The target was the HTH-type transcriptional regulator IscR from Citrobacter.

Target sequence: MNISDKHSVAMDLLASISEGRISLGTVAEQKGVSLSSLEHLAAALRRGGMVRSTRGPGGGYELTRPLSEIKLVELLKTVGMNEQGHKSVLFKAILHNLGGVTVAQALTTANS

Starting minibinder sequence: SLEEMIAGLPEPKKELIRELHRKKQAFKKGFREEAERRKKKYGKKAGDEYLQIAMDLLDEVVGVLVFLIIKH

Predicted starting complex, target first:
């Protein structure tokens, strides 16, 4: 999965989770994405503090905060780009300063 | 051009992309200034290499953000 695809899948995952607690198996089926790819992304999102998981009946994934409070730059930092060494430092500096476009804003389809 | 690329989007999304573009231009200015400092201190090759790396990375980051706004 290339870098643009994994960020796009992460957006779809967050959008699906935002509608209510959901299992990764259900998201994989609904979006036509491999379960293993979602498991990898969900682990990253969990480490980044954007989602949490609950075991047992009725379990699944849910957001730790609203999509309106999750910035796109946080998503890029959390899911990562293929950056190492001095590129990693410069990458983080660029992300820190690019401003506050949120996941909610990016997912908005309504205009007039 | 930027306006052609975003013409079909809702206006709130156009404004998000315009802001990212403005911030991109500000970064380019800072990178050019730093490249000039490195050129004077370490030679033309060092400044040019810094600028190439910084510009490529900036383009990639802004490109992914814009792609996500356009796609979703």
């Amino acid at each position: 999965m290339n870098i643009s695809d994994k960020h796009s899948v992460a957006m779809d995952l967050l959008a699906s989770i935002s509608e209510g607690r959901i299992s990764l198996g259900t998201v994989a089926e609904q979006k036509g994405v491999s379960l293993s790819s979602l498991e990898h992304l969900a682990a990253a999102l969990r480490r980044g503090g954007m989602v949490r998981s609950t075991r047992g009946p009725g379990g699944g994934y849910e957001l730790t905060r609203p999509l309106s409070e999750i910035k796109l730059v946080e998503l890029l930092k959390t899911v990562g780009m293929n950056e190492q060494g001095h590129k990693s430092v410069l990458f983080k500096a660029i992300l820190h300063n690019l401003g506050g476009v949120t996941v909610a804003q990016a997912l908005t389809t309504a205009n007039s | 051009s930027l306006e052609e690329m975003i013409a079909g989007l809702p206006e709130p999304k156009k404004e998000l992309i315009r802001e990212l573009h403005r911030k991109k231009q500000a970064f380019k200015k800072g990178f050019r200034e730093e490249a000039e400092r490195r050129k004077k201190k370490y030679g033309k090759k060092a400044g040019d290499e810094y600028l190439q790396i910084a510009m490529d990375l900036l383009d990639e980051v802004v490109g992914v953000l814009v792609f996500l706004i356009i796609k979703h």

Every structure and outcome described here was predicted by computation, and none was measured.

The starting design served as the first reference. L57V shortened a leucine in the binder's third helix that lay against target L90, F91 and I94. The variant ranked about the same and was not kept. Valine retained those neighbors and added target K87, so a smaller nonpolar side chain apparently sufficed.

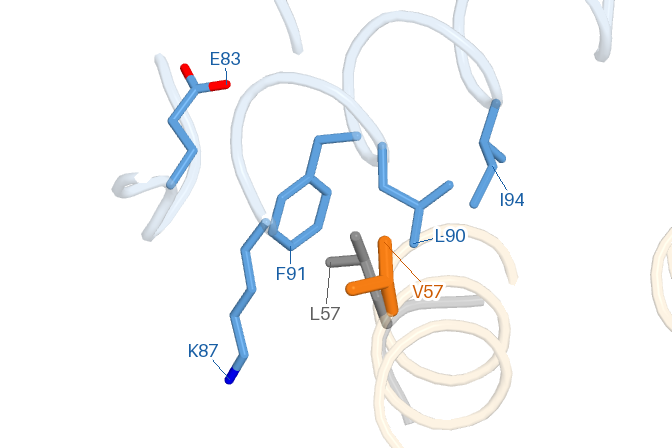
L57V, with the old side chain in gray, the new in orange, and target K87, L90, F91 and I94 in blue. Here and below, any dashes link polar atoms that lie close in one sampled model; the description keeps to bonds found in a majority of the models.

E11Y replaced a glutamate in the binder's second helix that only grazed target N111. The predicted effect was neutral, and the reference stood. Tyrosine made the same marginal contact, probably lying too far out to matter.

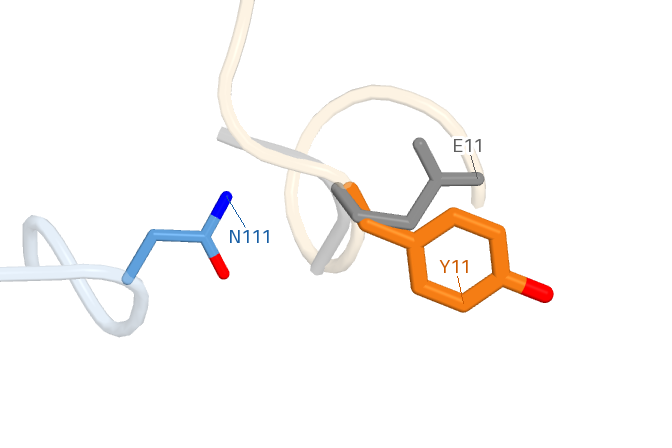
E11Y beside target N111.

P10S altered a binder loop proline that brushed target T109. The calculation had no real preference, so proline stayed. Serine merely skimmed target A110 and S112, suggesting another peripheral position.

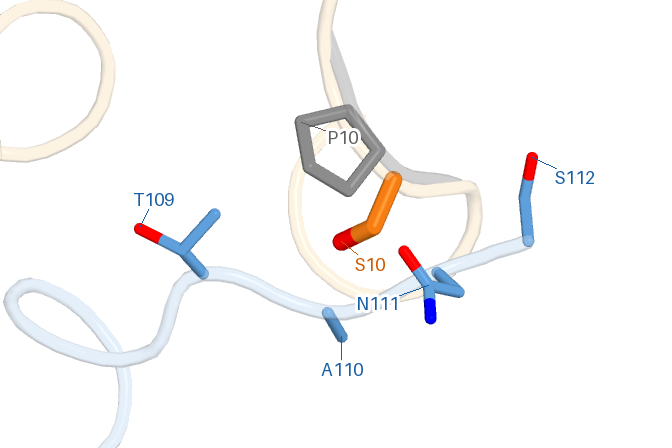
P10S near target T109, A110 and S112.

H72Y exchanged the binder's terminal histidine, which hydrogen-bonded to target S8 and D12 and rested against M11 and L107. The variant ranked level with the reference and was set aside. Tyrosine engaged the same residues, so one hydrogen-bonding ring seemingly could replace another.

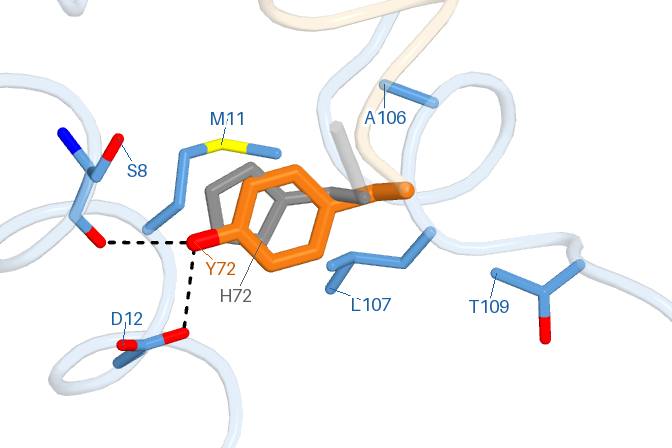
H72Y among target S8, M11, D12 and L107.

In K23I/I69Y/H72V, the original lysine hydrogen-bonded to the backbone of target L98, the isoleucine touched target L72 and V101, and the histidine bonded to target S8 and D12. This variant ranked far worse and was discarded. It could not be placed reliably on the target. Crowding by tyrosine or loss of the histidine's bonds may have contributed, but the changes were not separated.

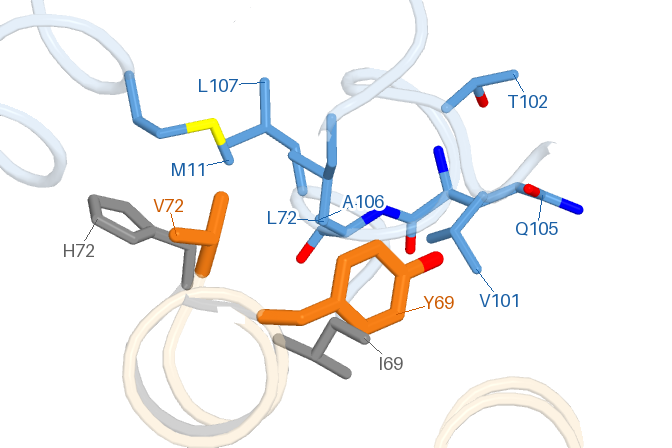
H72V and I69Y overlaid on the reference pose, with target M11, L72, V101 and L107.

L16V trimmed a second-helix leucine that contacted target V101 and Q105. The ranking hardly moved, and leucine was retained. Valine reached only V101, while binder K23 lost its bond to target L98 and binder I69 left target V101, implying that the lost contacts counted for little.

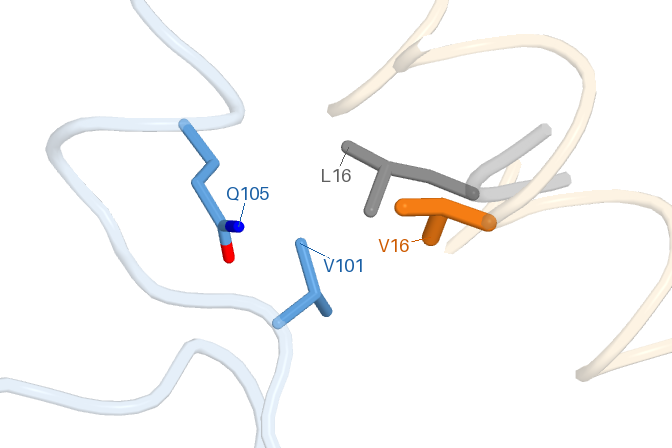
L16V beside target V101 and Q105.

L68S put a small polar residue in place of a third-helix leucine lying against target H7 and S8. The modelled interface improved, and this variant became the reference. Serine hydrogen-bonded to target H7, binder V64 gained target I3 and S4, and binder F67 gained target S8, although some contacts elsewhere lapsed. The smaller side chain probably let the helices settle together while giving H7 a polar partner.

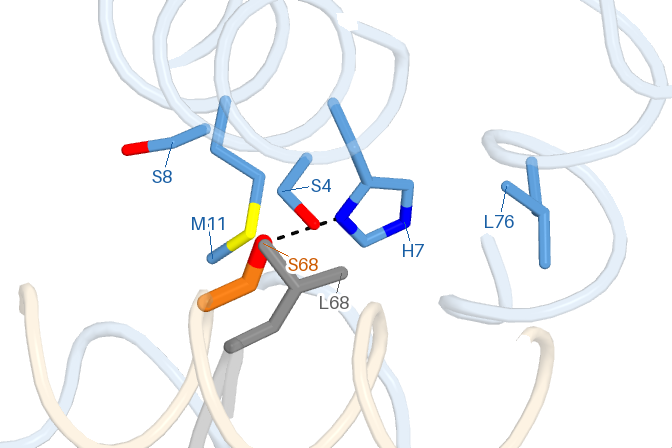
L68S with target S4, H7, S8 and M11.

F27Q/I53E/F67Y made three binder positions more polar. F27, in the second helix, had touched target A93, I94, N97 and L98; in the third, I53 had touched target K87, and F67 target S4 and S8. The calculation strongly favored the variant, which became the reference. Glutamine hydrogen-bonded to the backbone of target I94 and stayed against N97, the other new residues kept their predecessors' partners, and binder A54 gained target L90. The new bond may have helped, as may a negative charge near target K87, though no salt bridge appeared. No single change could be credited.

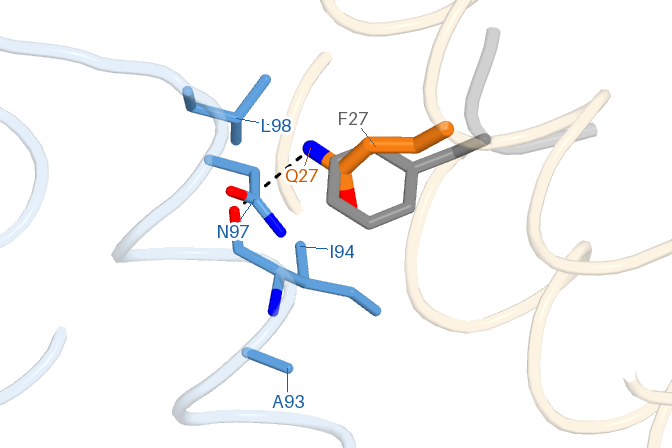
F27Q with target A93, I94, N97 and L98.

Q27V/E53I/S68L replaced the glutamine bonded to target I94, the glutamate beside target K87 and the serine bonded to target H7. The result was inferior by the score and was dropped. Valine touched target N97, isoleucine K87, and leucine H7, S8 and M11, but both hydrogen bonds vanished and binder V64 left target I3 and S4. Added nonpolar contact apparently did not compensate.

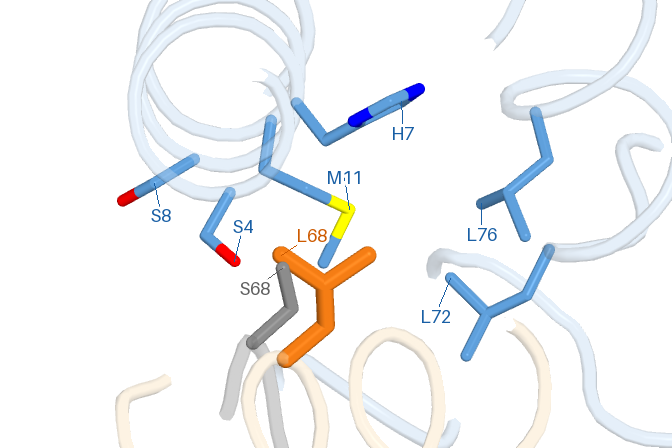
S68L with target S4, H7, S8 and M11.

K13L/V62S/Y67S changed a second-helix lysine that grazed target A106, a third-helix valine against target L98, and the tyrosine against target S4 and S8. The predicted effect was negative, so the reference remained. Leucine brushed target T109, binder S62 scarcely reached target L98, and binder S67 hydrogen-bonded to target S4. Binder Q27 also switched hydrogen-bond partners. Reduced packing at positions 62 and 67 was a plausible cause.

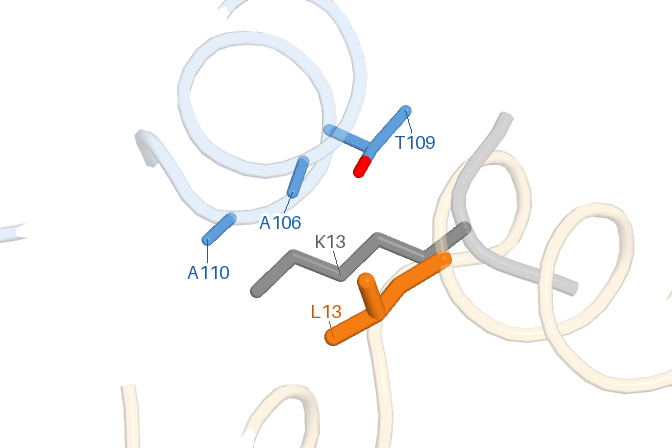
K13L near target A106, T109 and A110.

A7K/A26S/S68L altered alanines in the first and second helices, neither in steady contact with the target, and the serine bonded to target H7. The modelled interface deteriorated, and none of the changes was kept. Binder K7 and S26 made no lasting contact either. Leucine again traded the hydrogen bond for packing against target H7, S8 and M11, and binder V64 lost target I3 and S4, making S68L the likeliest cause.

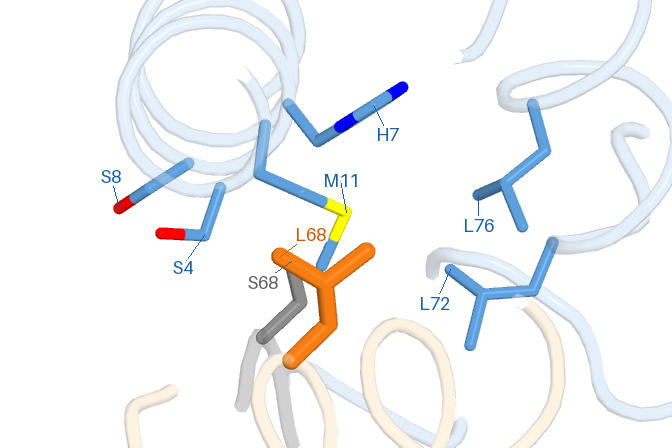
S68L among target H7, S8, M11 and L76.

L57W/V62R/H72S replaced the leucine against target L90, F91 and I94, the valine against target L98, and the histidine bonded to target S8 and D12. The variant was heavily disfavored by the calculation and was abandoned. No dependable arrangement of the complex emerged. Excess bulk, a charge on a nonpolar surface and loss of the terminal ring were all possible reasons.

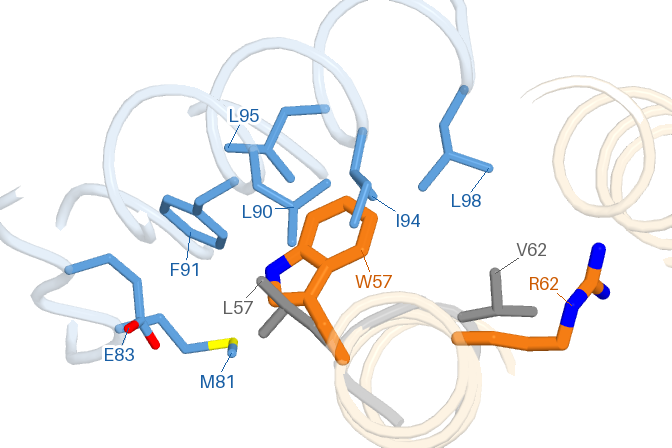
L57W and V62R overlaid on the reference pose, with target L90, F91, I94 and L98.

K23L removed the charge from a second-helix residue lying along target L98 and G99. The variant was comparable by the score and was not adopted. Leucine kept the L98 contact, suggesting that the charge was dispensable.

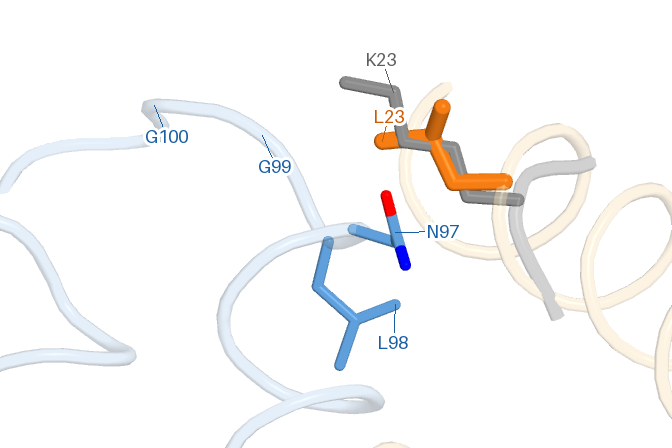
K23L beside target N97, L98 and G99.

Y50L/L57I/H72R changed a third-helix tyrosine that skimmed target L90, the leucine on target L90, F91 and I94, and the histidine bonded to target S8 and D12. It ranked worse, leaving the reference in place. Binder L50 and I57 kept the earlier partners, while arginine bonded to target S8 and formed a salt bridge with D12. Binder V61 shifted from target I94 to L98, and binder L20 lost target L98, but the contacts did not clearly explain the decline.

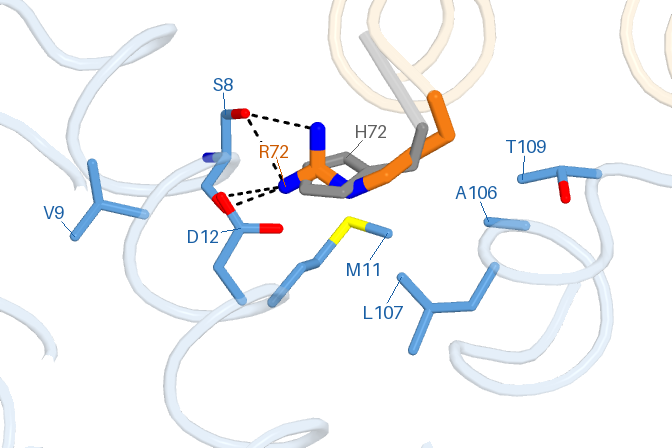
H72R with target S8, M11, D12 and L107.

P10Q/P12E/V61M replaced prolines that grazed target T109 and N111, and a third-helix valine nestled among target L76, M81, F91 and I94. The calculation disfavored the combination, and it was dropped. Binder Q10 and E12 had no steady partners, while methionine added target L95. Binder Q27 and H72 lost their bonds to the target backbone, perhaps because the longer side chain shifted the binder, though removing the prolines could also have mattered.

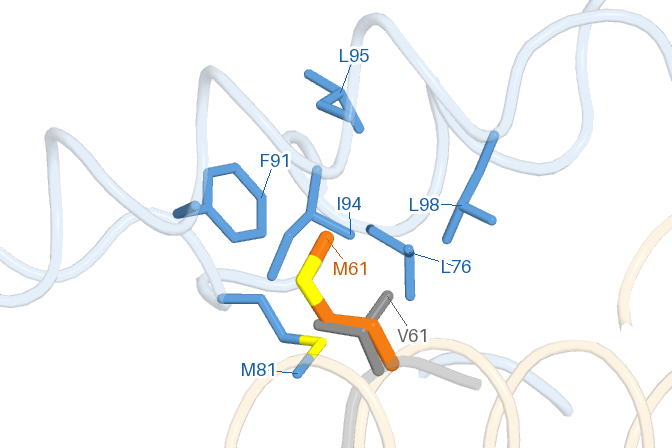
V61M among target L76, M81, F91, I94 and L95.

F31I/Y67F/S68L altered a second-helix phenylalanine against target L90 and I94, the tyrosine against target S4 and S8, and the serine bonded to target H7. The modelled interface deteriorated, and the reference held. Isoleucine made no steady contact, binder F67 kept only target S4, and leucine again packed without the hydrogen bond. Shorter reach at position 31 may have added to the cost of S68L.

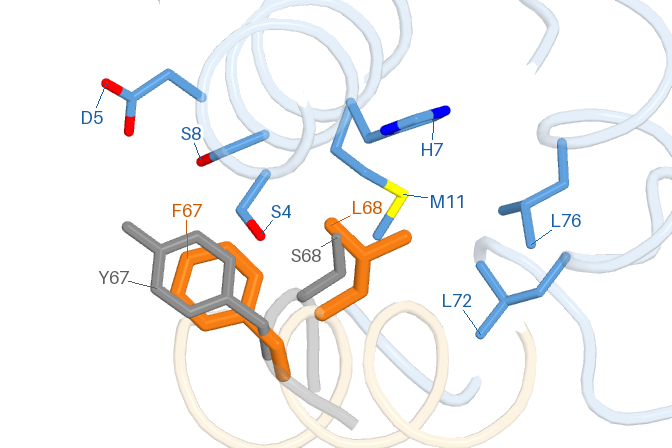
S68L and Y67F with target S4, H7, S8 and M11.

K23T/Q27T/L57F exchanged the lysine along target L98 and G99, the glutamine bonded to target I94, and the leucine on target L90, F91 and I94. The predicted effect was strongly negative, and the variant was rejected. Its position on the target was too uncertain to assign contacts. Phenylalanine may have been too bulky, or threonine too short to reproduce the glutamine's bond.

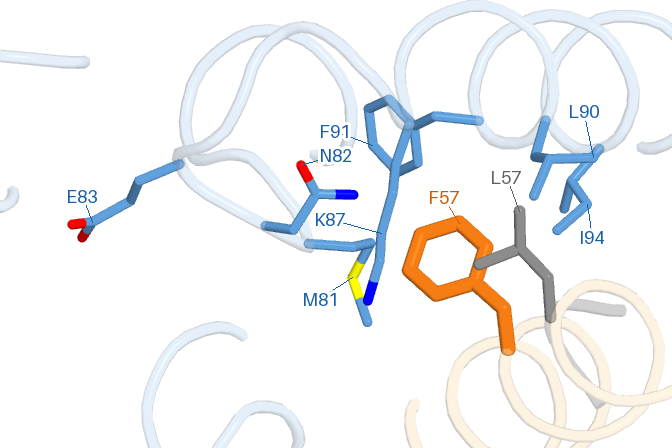
L57F overlaid on the reference pose, with target K87, L90, F91 and I94.

The best design overall carried F27Q/I53E/F67Y/L68S. It ranked far better than the start, and its interface was predicted with confidence.

Final sequence: SLEEMIAGLPEPKKELIRELHRKKQAQKKGFREEAERRKKKYGKKAGDEYLQEAMDLLDEVVGVLVYSIIKH

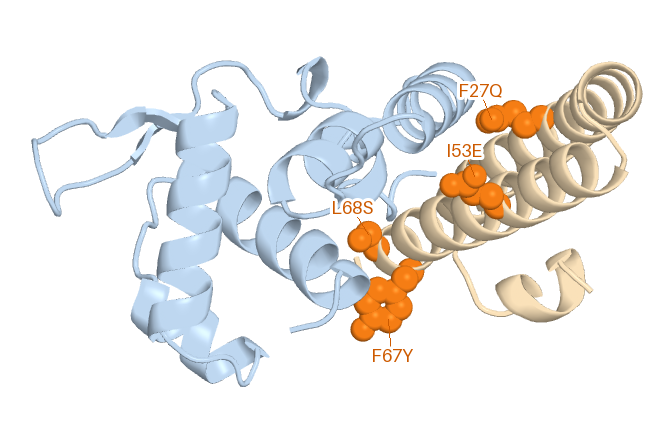
The final complex, with the target in pale blue, the binder in pale orange, and side chains that differ from the start as orange spheres.

The predictions favored a nonpolar core of modestly sized side chains, with binder L57, L58, V61, V62, L65 and I69 covering target L72, L76, M81, L90, F91, I94 and L98. Binder L16, L20 and F31 extended this packing from the second helix. Around the core they favored polar residues: a small hydrogen-bonding serine at binder position 68, facing target H7 and apparently letting binder V64 reach target I3 and S4, and, as a group, binder Q27, E53 and Y67, facing target I94, K87 and S4 respectively. At binder position 72, histidine or tyrosine suited target S8 and D12. Binder positions 10, 11, 16, 23 and 57 each tolerated the change tried there alone.

The clearest thing to avoid was leucine at binder position 68. Judged only in combinations, the predictions also disfavored aromatic bulk at 57 or 69, methionine at 61, polar or charged residues at 62, smaller side chains at 31 or 67, and loss of the ring at 72. An extra contact or salt bridge did not by itself ensure stronger predicted binding.